Side-chain swaps in a nanobody against a DUF5615 protein

The target is a DUF5615 domain-containing protein from Hyphomicrobiales.

Target sequence: MNFLLDAGVPISVGRTLQEHNHSVIFYPEVLPEKATDLHVCETALRNDAILVAIDGDMRRIANRFGNNPRFDKLSLLHFGCNEALAAKRLTQAMALIEAEWAFKLEKASRRLWFEVTGQYFKTVR

Starting nanobody, numbered sequentially along the chain: QLQLVESGGGLVQAGGSMRLSCAASRNINNYIVGWHRQAPGKQRELVAKIAFNIPNYADSVKGRFTISRDNTKNTVYLQMNSLKVEDTAVYYCAAYNSIEKERYWGQGTQVTVSS

Here is the predicted structure of the unmutated complex.
Amino acid sequence: MNFLLDAGVPISVGRTLQEHNHSVIFYPEVLPEKATDLHVCETALRNDAILVAIDGDMRRIANRFGNNPRFDKLSLLHFGCNEALAAKRLTQAMALIEAEWAFKLEKASRRLWFEVTGQYFKTVR
Amino acid sequence: QLQLVESGGGLVQAGGSMRLSCAASRNINNYIVGWHRQAPGKQRELVAKIAFNIPNYADSVKGRFTISRDNTKNTVYLQMNSLKVEDTAVYYCAAYNSIEKERYWGQGTQVTVSS
Repeated sequence: MNFLLDAGVPISVGRTLQEHNHSVIFYPEVLPEKATDLHVCETALRNDAILVAIDGDMRRIANRFGNNPRFDKLSLLHFGCNEALAAKRLTQAMALIEAEWAFKLEKASRRLWFEVTGQYFKTVR
Repeated sequence: QLQLVESGGGLVQAGGSMRLSCAASRNINNYIVGWHRQAPGKQRELVAKIAFNIPNYADSVKGRFTISRDNTKNTVYLQMNSLKVEDTAVYYCAAYNSIEKERYWGQGTQVTVSS
């Protein structure tokens, strides 16, 4: 799986993804420093990458583009938990995340849309 | 540490083509790999980079150069077409890991374009 990380995502999340044999890049390193949210979403779509976010900024992006047919196949992994817990919660969620991605690859769902909180996991297809 | 070895440089006539190779000492799937060049008396500049399968090019080489990768060989290529005298430089391979915040450089390969 290809994961495109927001600059605010903890390095420990990136390391956890690499330890599960996934490719990880922070998006400021592949886009101009002044890249818009639209450019980030387009980059994720073109590369069949999962956009990774923490806090509310990506939730705002999701609301802006959620019903737009251009971005209805955008995959998102969002952390709604304390940054210190994100890597641990990700480890607990990894098998389910990989299962959701398999559904997307088999075209059983149009995308991966996954939220990790301190108390639960949420999927939207 | 990651070692990068460039090859494929040399002398070529203007309008000609050349392919550079960058061989890595280990797997580079988590790296942004790029080609930089430095002409005599000039600063080193980014020519092209590749992240996942996303190429990015400097405006001066768009449509003439193509960056690609072969993950089974841990190698990145720069195909240079329609070469100009202005493309004369030492070409360096660089690899950047966004998790470790580390950049590695090769030794460089000379490309000389004659008119």

All structures and outcomes here are computed predictions, and binding was never measured.

1. What does Tyr96Lys do in the binder's CDR3? Prediction: It is expected to enhance affinity over the start and becomes the working design. Tyrosine only grazes Glu29 on a target helix, whereas the positively charged lysine forms a salt bridge with it. Binder Asn29 and Asn97 also gain hydrogen bonds, which may help, although Ile32 and Ile99 lose some packing.

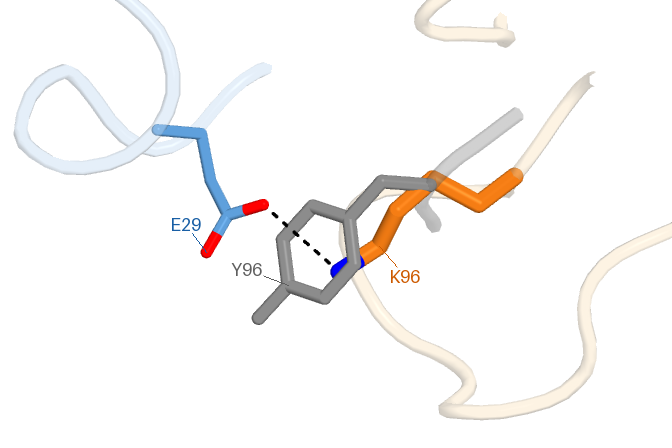
Tyr96Lys beside target Glu29, with the old side chain gray, the new one orange and the target blue. Each close-up shows one of several predicted models, with close polar atoms joined by dashes; the text follows the consensus of the predictions, so the two can differ.

2. How does Asn97Leu fare next door? Prediction: It ranks about level with the working design and is not kept. Leucine cannot make asparagine's hydrogen bond to target Gln18. Binder Asn30 also loses contacts while Ile99 gains one with target Arg15, so the bond seems dispensable or compensated.

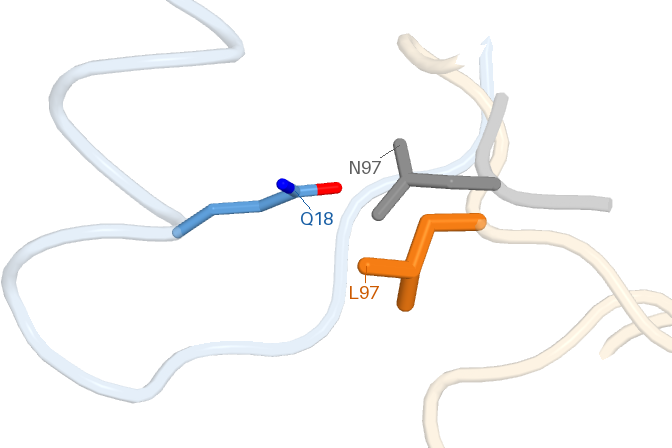
Asn97Leu beside target Gln18.

3. What if Lys49Glu reverses a charge in CDR2? Prediction: The swap is expected to reduce affinity, so Lys49 stays. Lysine donates a hydrogen bond to the backbone of target Glu29. Glutamate cannot, and may be repelled by that acidic residue. Binder Asn29 and Asn56 lose hydrogen bonds too.

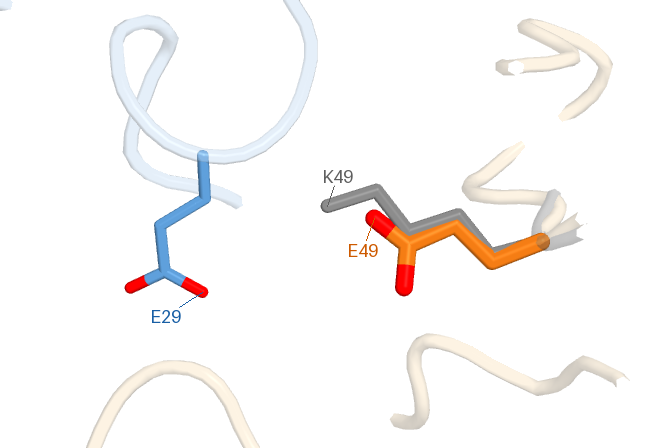
Lys49Glu beside target Glu29.

4. What comes of Ile32Phe/Ile99Thr, in CDR1 and CDR3? Prediction: The pair ranks lower and is dropped. Phe32 keeps contact with target Glu29 and adds Ile25. Thr99 gains hydrogen bonds to target Arg15 and Gln18 but gives up isoleucine's contact with Val24 and Phe26. Lost hydrophobic packing could be the cost, though this step does not separate the swaps.

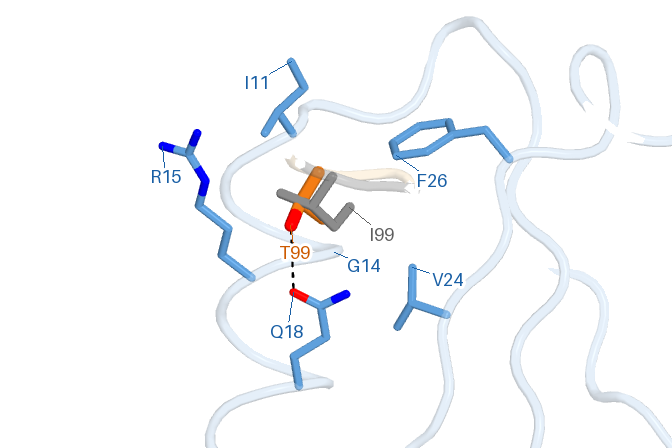
Ile99Thr among target Ile11, Gly14, Arg15, Gln18, Val24 and Phe26.

5. What happens with Asn30Gly in CDR1? Prediction: The design ranks higher, and Gly30 is carried forward. Asparagine hydrogen-bonds to target Gln18 and the Val24 backbone, while glycine merely brushes the strand from Ser23 to Ile25. Binder Ile99 regains contact with target Arg15, but the contacts do not clearly explain the gain.

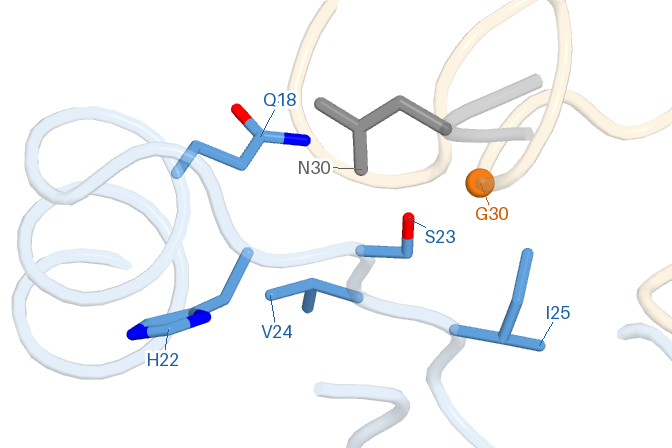
Asn30Gly near target Gln18, His22, Ser23, Val24 and Ile25.

6. What is the effect of Phe52Glu in CDR2? Prediction: It is expected to reduce affinity sharply and is discarded. The phenyl ring lies against target Asn2, Phe3, Ser23, Ile25 and Asn47. With glutamate, the binder cannot be reliably placed. This patch, mostly on strands, probably needs a broad nonpolar partner and tolerates a buried charge poorly.

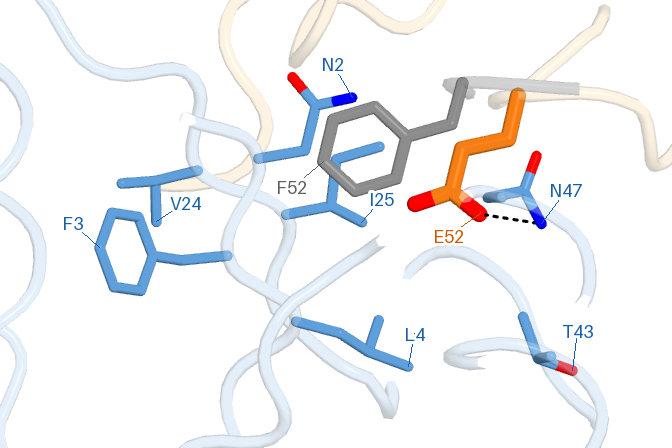
Phe52Glu near target Asn2, Phe3, Ile25 and Asn47.

7. How does Asn97Asp/Ile99Val play out in CDR3? Prediction: The pair is expected to enhance affinity, and both swaps join the working design. Asp97 hydrogen-bonds to target Gln18, which Asn97 by now hardly reaches. Val99 stays against target Gly14, Arg15 and Gln18, trading Ile11 and Phe26 for Val24. Binder Glu100 and Lys101 gain salt bridges to target Arg15 and Glu29, respectively. This step alone cannot divide the credit.

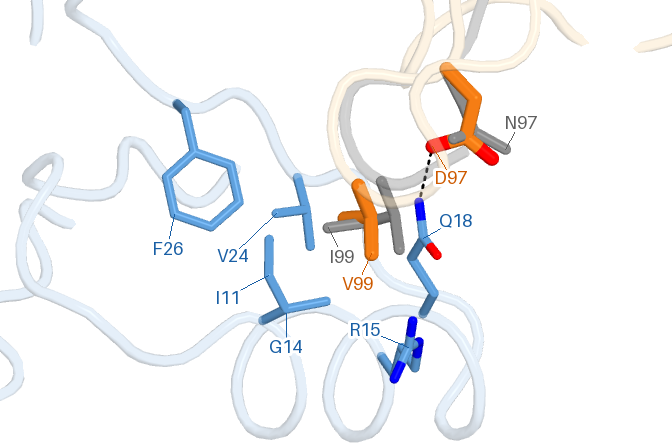
Asn97Asp/Ile99Val among target Ile11, Gly14, Arg15, Gln18, Val24 and Phe26.

8. What does Gly30Arg bring to CDR1? Prediction: Expected affinity is essentially unchanged, and glycine remains. Arginine rests against target Gln18 and Ser23, making fuller contact than glycine to no advantage. Since such a long side chain fits, small size alone is unlikely to explain step 5.

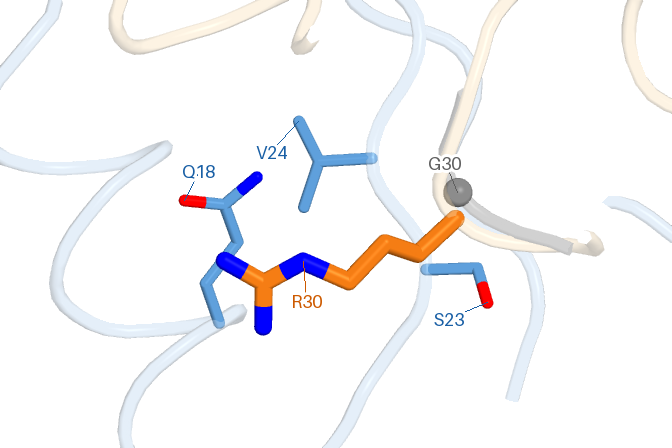
Gly30Arg near target Gln18, Ser23 and Val24.

9. Where does Ile32Asp, also in CDR1, leave the design? Prediction: It ranks far lower, so Ile32 is retained. Isoleucine leans on target Glu29 and Val30, whereas aspartate only skims Ile25 and Glu29. The salt bridge from binder Lys96 also disappears. An acid here probably both removes nonpolar packing and repels Glu29.

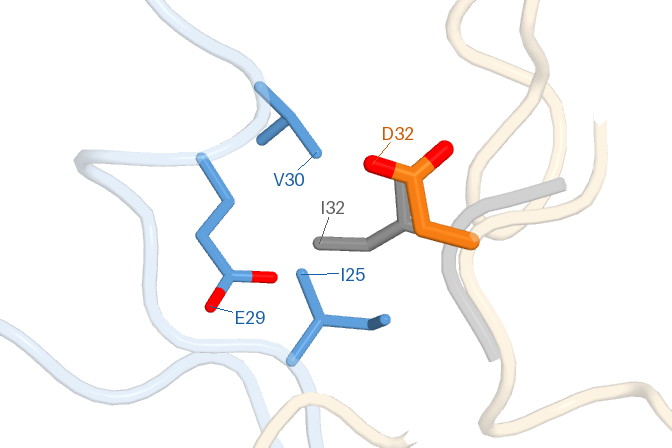
Ile32Asp near target Ile25, Glu29 and Val30.

10. What follows from Pro55Val in CDR2? Prediction: The swap ranks higher and enters the working design. Neither residue makes lasting contact with the target, although the backbone of binder Asn29 gains a hydrogen bond to target Ser23. Removing proline's constraint may let the loops settle differently, but direct contacts offer no explanation.

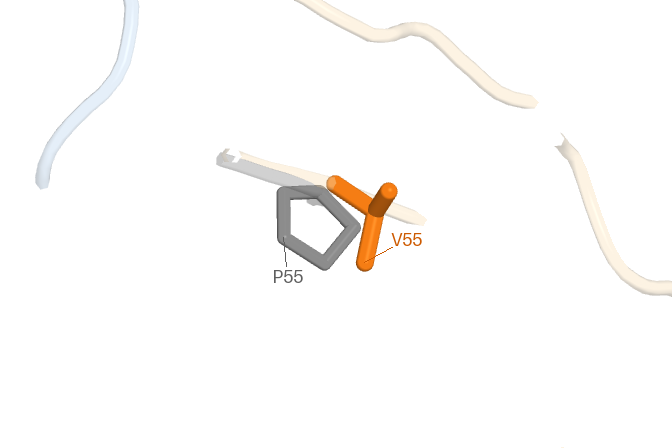
Pro55Val, with no target residue close enough to be drawn.

11. How does Val99Leu compare in CDR3? Prediction: It is expected to reduce affinity, and valine stays. Leucine keeps valine's contacts with target Gly14, Arg15 and Val24 but loses Gln18. Binder Ser98 and Lys101 also lose their bonds to target Glu29, suggesting that the longer side chain shifts the loop.

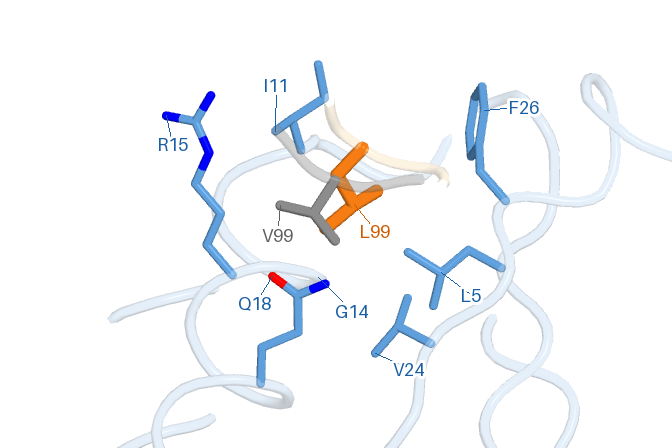
Val99Leu among target Gly14, Arg15, Gln18 and Val24.

12. And what of Val99Ile? Prediction: Restoring the original residue ranks lower and is not adopted. Isoleucine touches the same target residues as valine plus Phe26, so lost contacts are not the explanation. Valine may simply fit better between helix and strand, and this comparison suggests that it contributes to the gain in step 7.

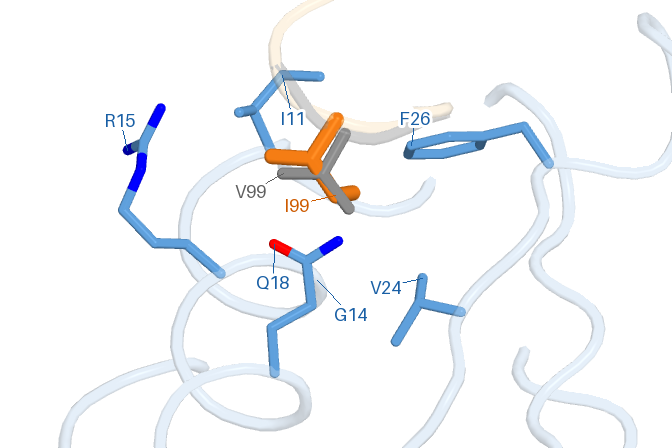
Val99Ile among target Gly14, Arg15, Gln18, Val24 and Phe26.

13. What does Asp97Thr do in CDR3? Prediction: The ranking holds about steady, and Asp97 remains. Threonine replaces the hydrogen bond to target Gln18 with simple packing, and binder Ile32 gains contact with target Ile25. Binder Glu100 and Lys101 lose their salt bridges, which therefore seem dispensable.

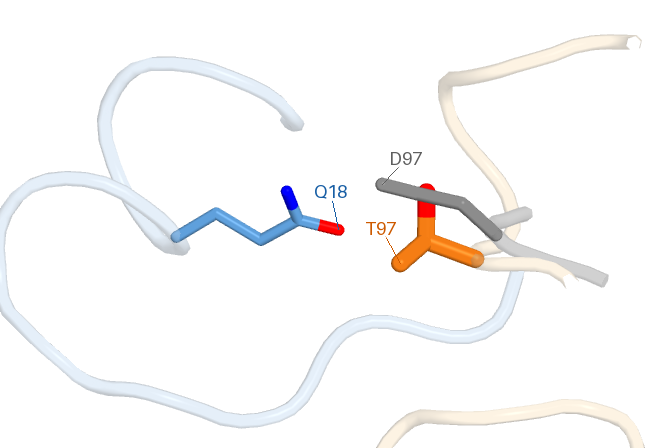
Asp97Thr beside target Gln18.

14. What happens when Ser98Trp puts an aromatic ring in the same loop? Prediction: This is expected to reduce affinity, so serine is kept. Serine touches target Ile25 and hydrogen-bonds to Glu29 and the Phe26 backbone. Tryptophan spreads over target Leu5, Ile11, Val24, Phe26 and Glu29 without those bonds, and binder Val99 loses contact with Val24. The added nonpolar surface apparently cannot repay these losses.

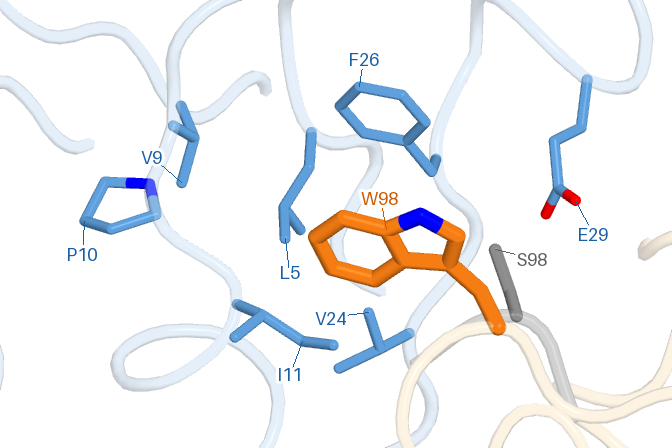
Ser98Trp among target Leu5, Ile11, Val24, Phe26 and Glu29.

15. How does Asn29Tyr/Asn53Gln fare, in CDR1 and CDR2? Prediction: The pair ranks about the same and is left out. Tyr29 gives up asparagine's hydrogen bonds to target Asn2 and Ser23 for a glancing touch. Gln53 keeps the hydrogen bond to target Asn47, plausibly because it comes from the binder's backbone.

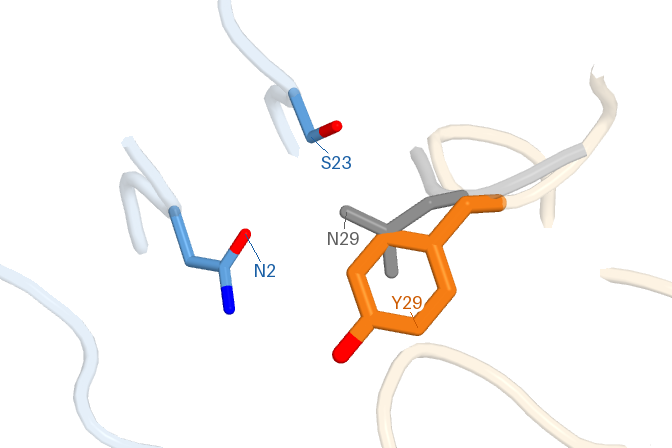
Asn29Tyr beside target Asn2 and Ser23.

16. What results from Phe52Leu/Lys101Ala, in CDR2 and CDR3? Prediction: The design ranks lower, and neither swap is kept. Leu52 still meets target Asn2, Ile25 and Asn47 but loses Phe3 and Ser23, while Ala101 cannot form lysine's salt bridge to target Glu29. Losing that bridge is tolerated in step 13, which points toward the missing ring, but neither swap is tested alone.

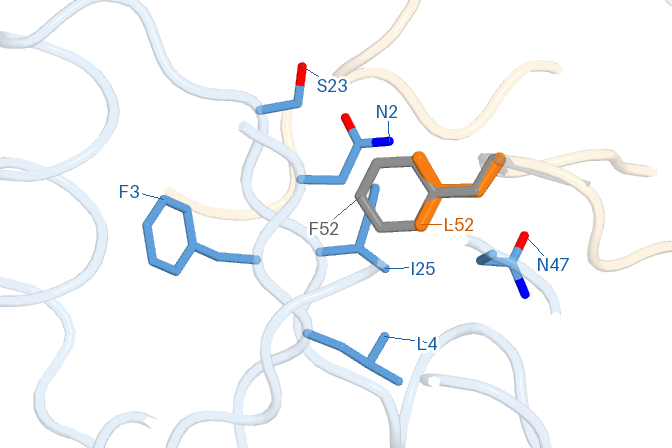
Phe52Leu near target Asn2, Phe3, Ser23, Ile25 and Asn47.

The best design overall carries Asn30Gly/Pro55Val/Tyr96Lys/Asn97Asp/Ile99Val. It ranks far higher than the start, and its interface is modelled with confidence.

Final sequence: QLQLVESGGGLVQAGGSMRLSCAASRNINGYIVGWHRQAPGKQRELVAKIAFNIVNYADSVKGRFTISRDNTKNTVYLQMNSLKVEDTAVYYCAAKDSVEKERYWGQGTQVTVSS

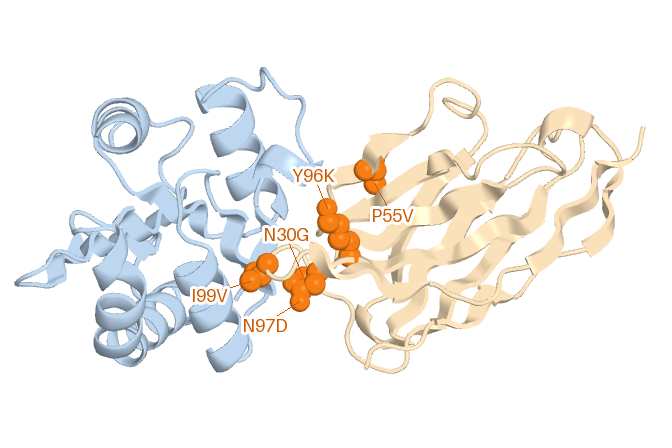
The final complex, with the target pale blue, the binder pale orange and side chains that differ from the start as orange spheres.

What does this target want from a binder? Around target Glu29 and Val30, the predictions favor positive charge and hydrogen-bond donors beside nonpolar packing. On the binder, Lys96 supplies a salt bridge, Lys49 and the small Ser98 supply hydrogen bonds, and Ile32 supplies the packing. They also favor aromatic Phe52 against the target's strands and compact Val99 against the helix bearing target Gly14, Arg15 and Gln18. Binder Gly30 and Val55 appear to help indirectly, while position 30 also accepts arginine and position 97 tolerates several side chains.

The predictions argue against acids at binder positions 32, 49 and 52, tryptophan at 98, and leucine or isoleucine in place of Val99. Touching more of this target does not by itself raise predicted affinity.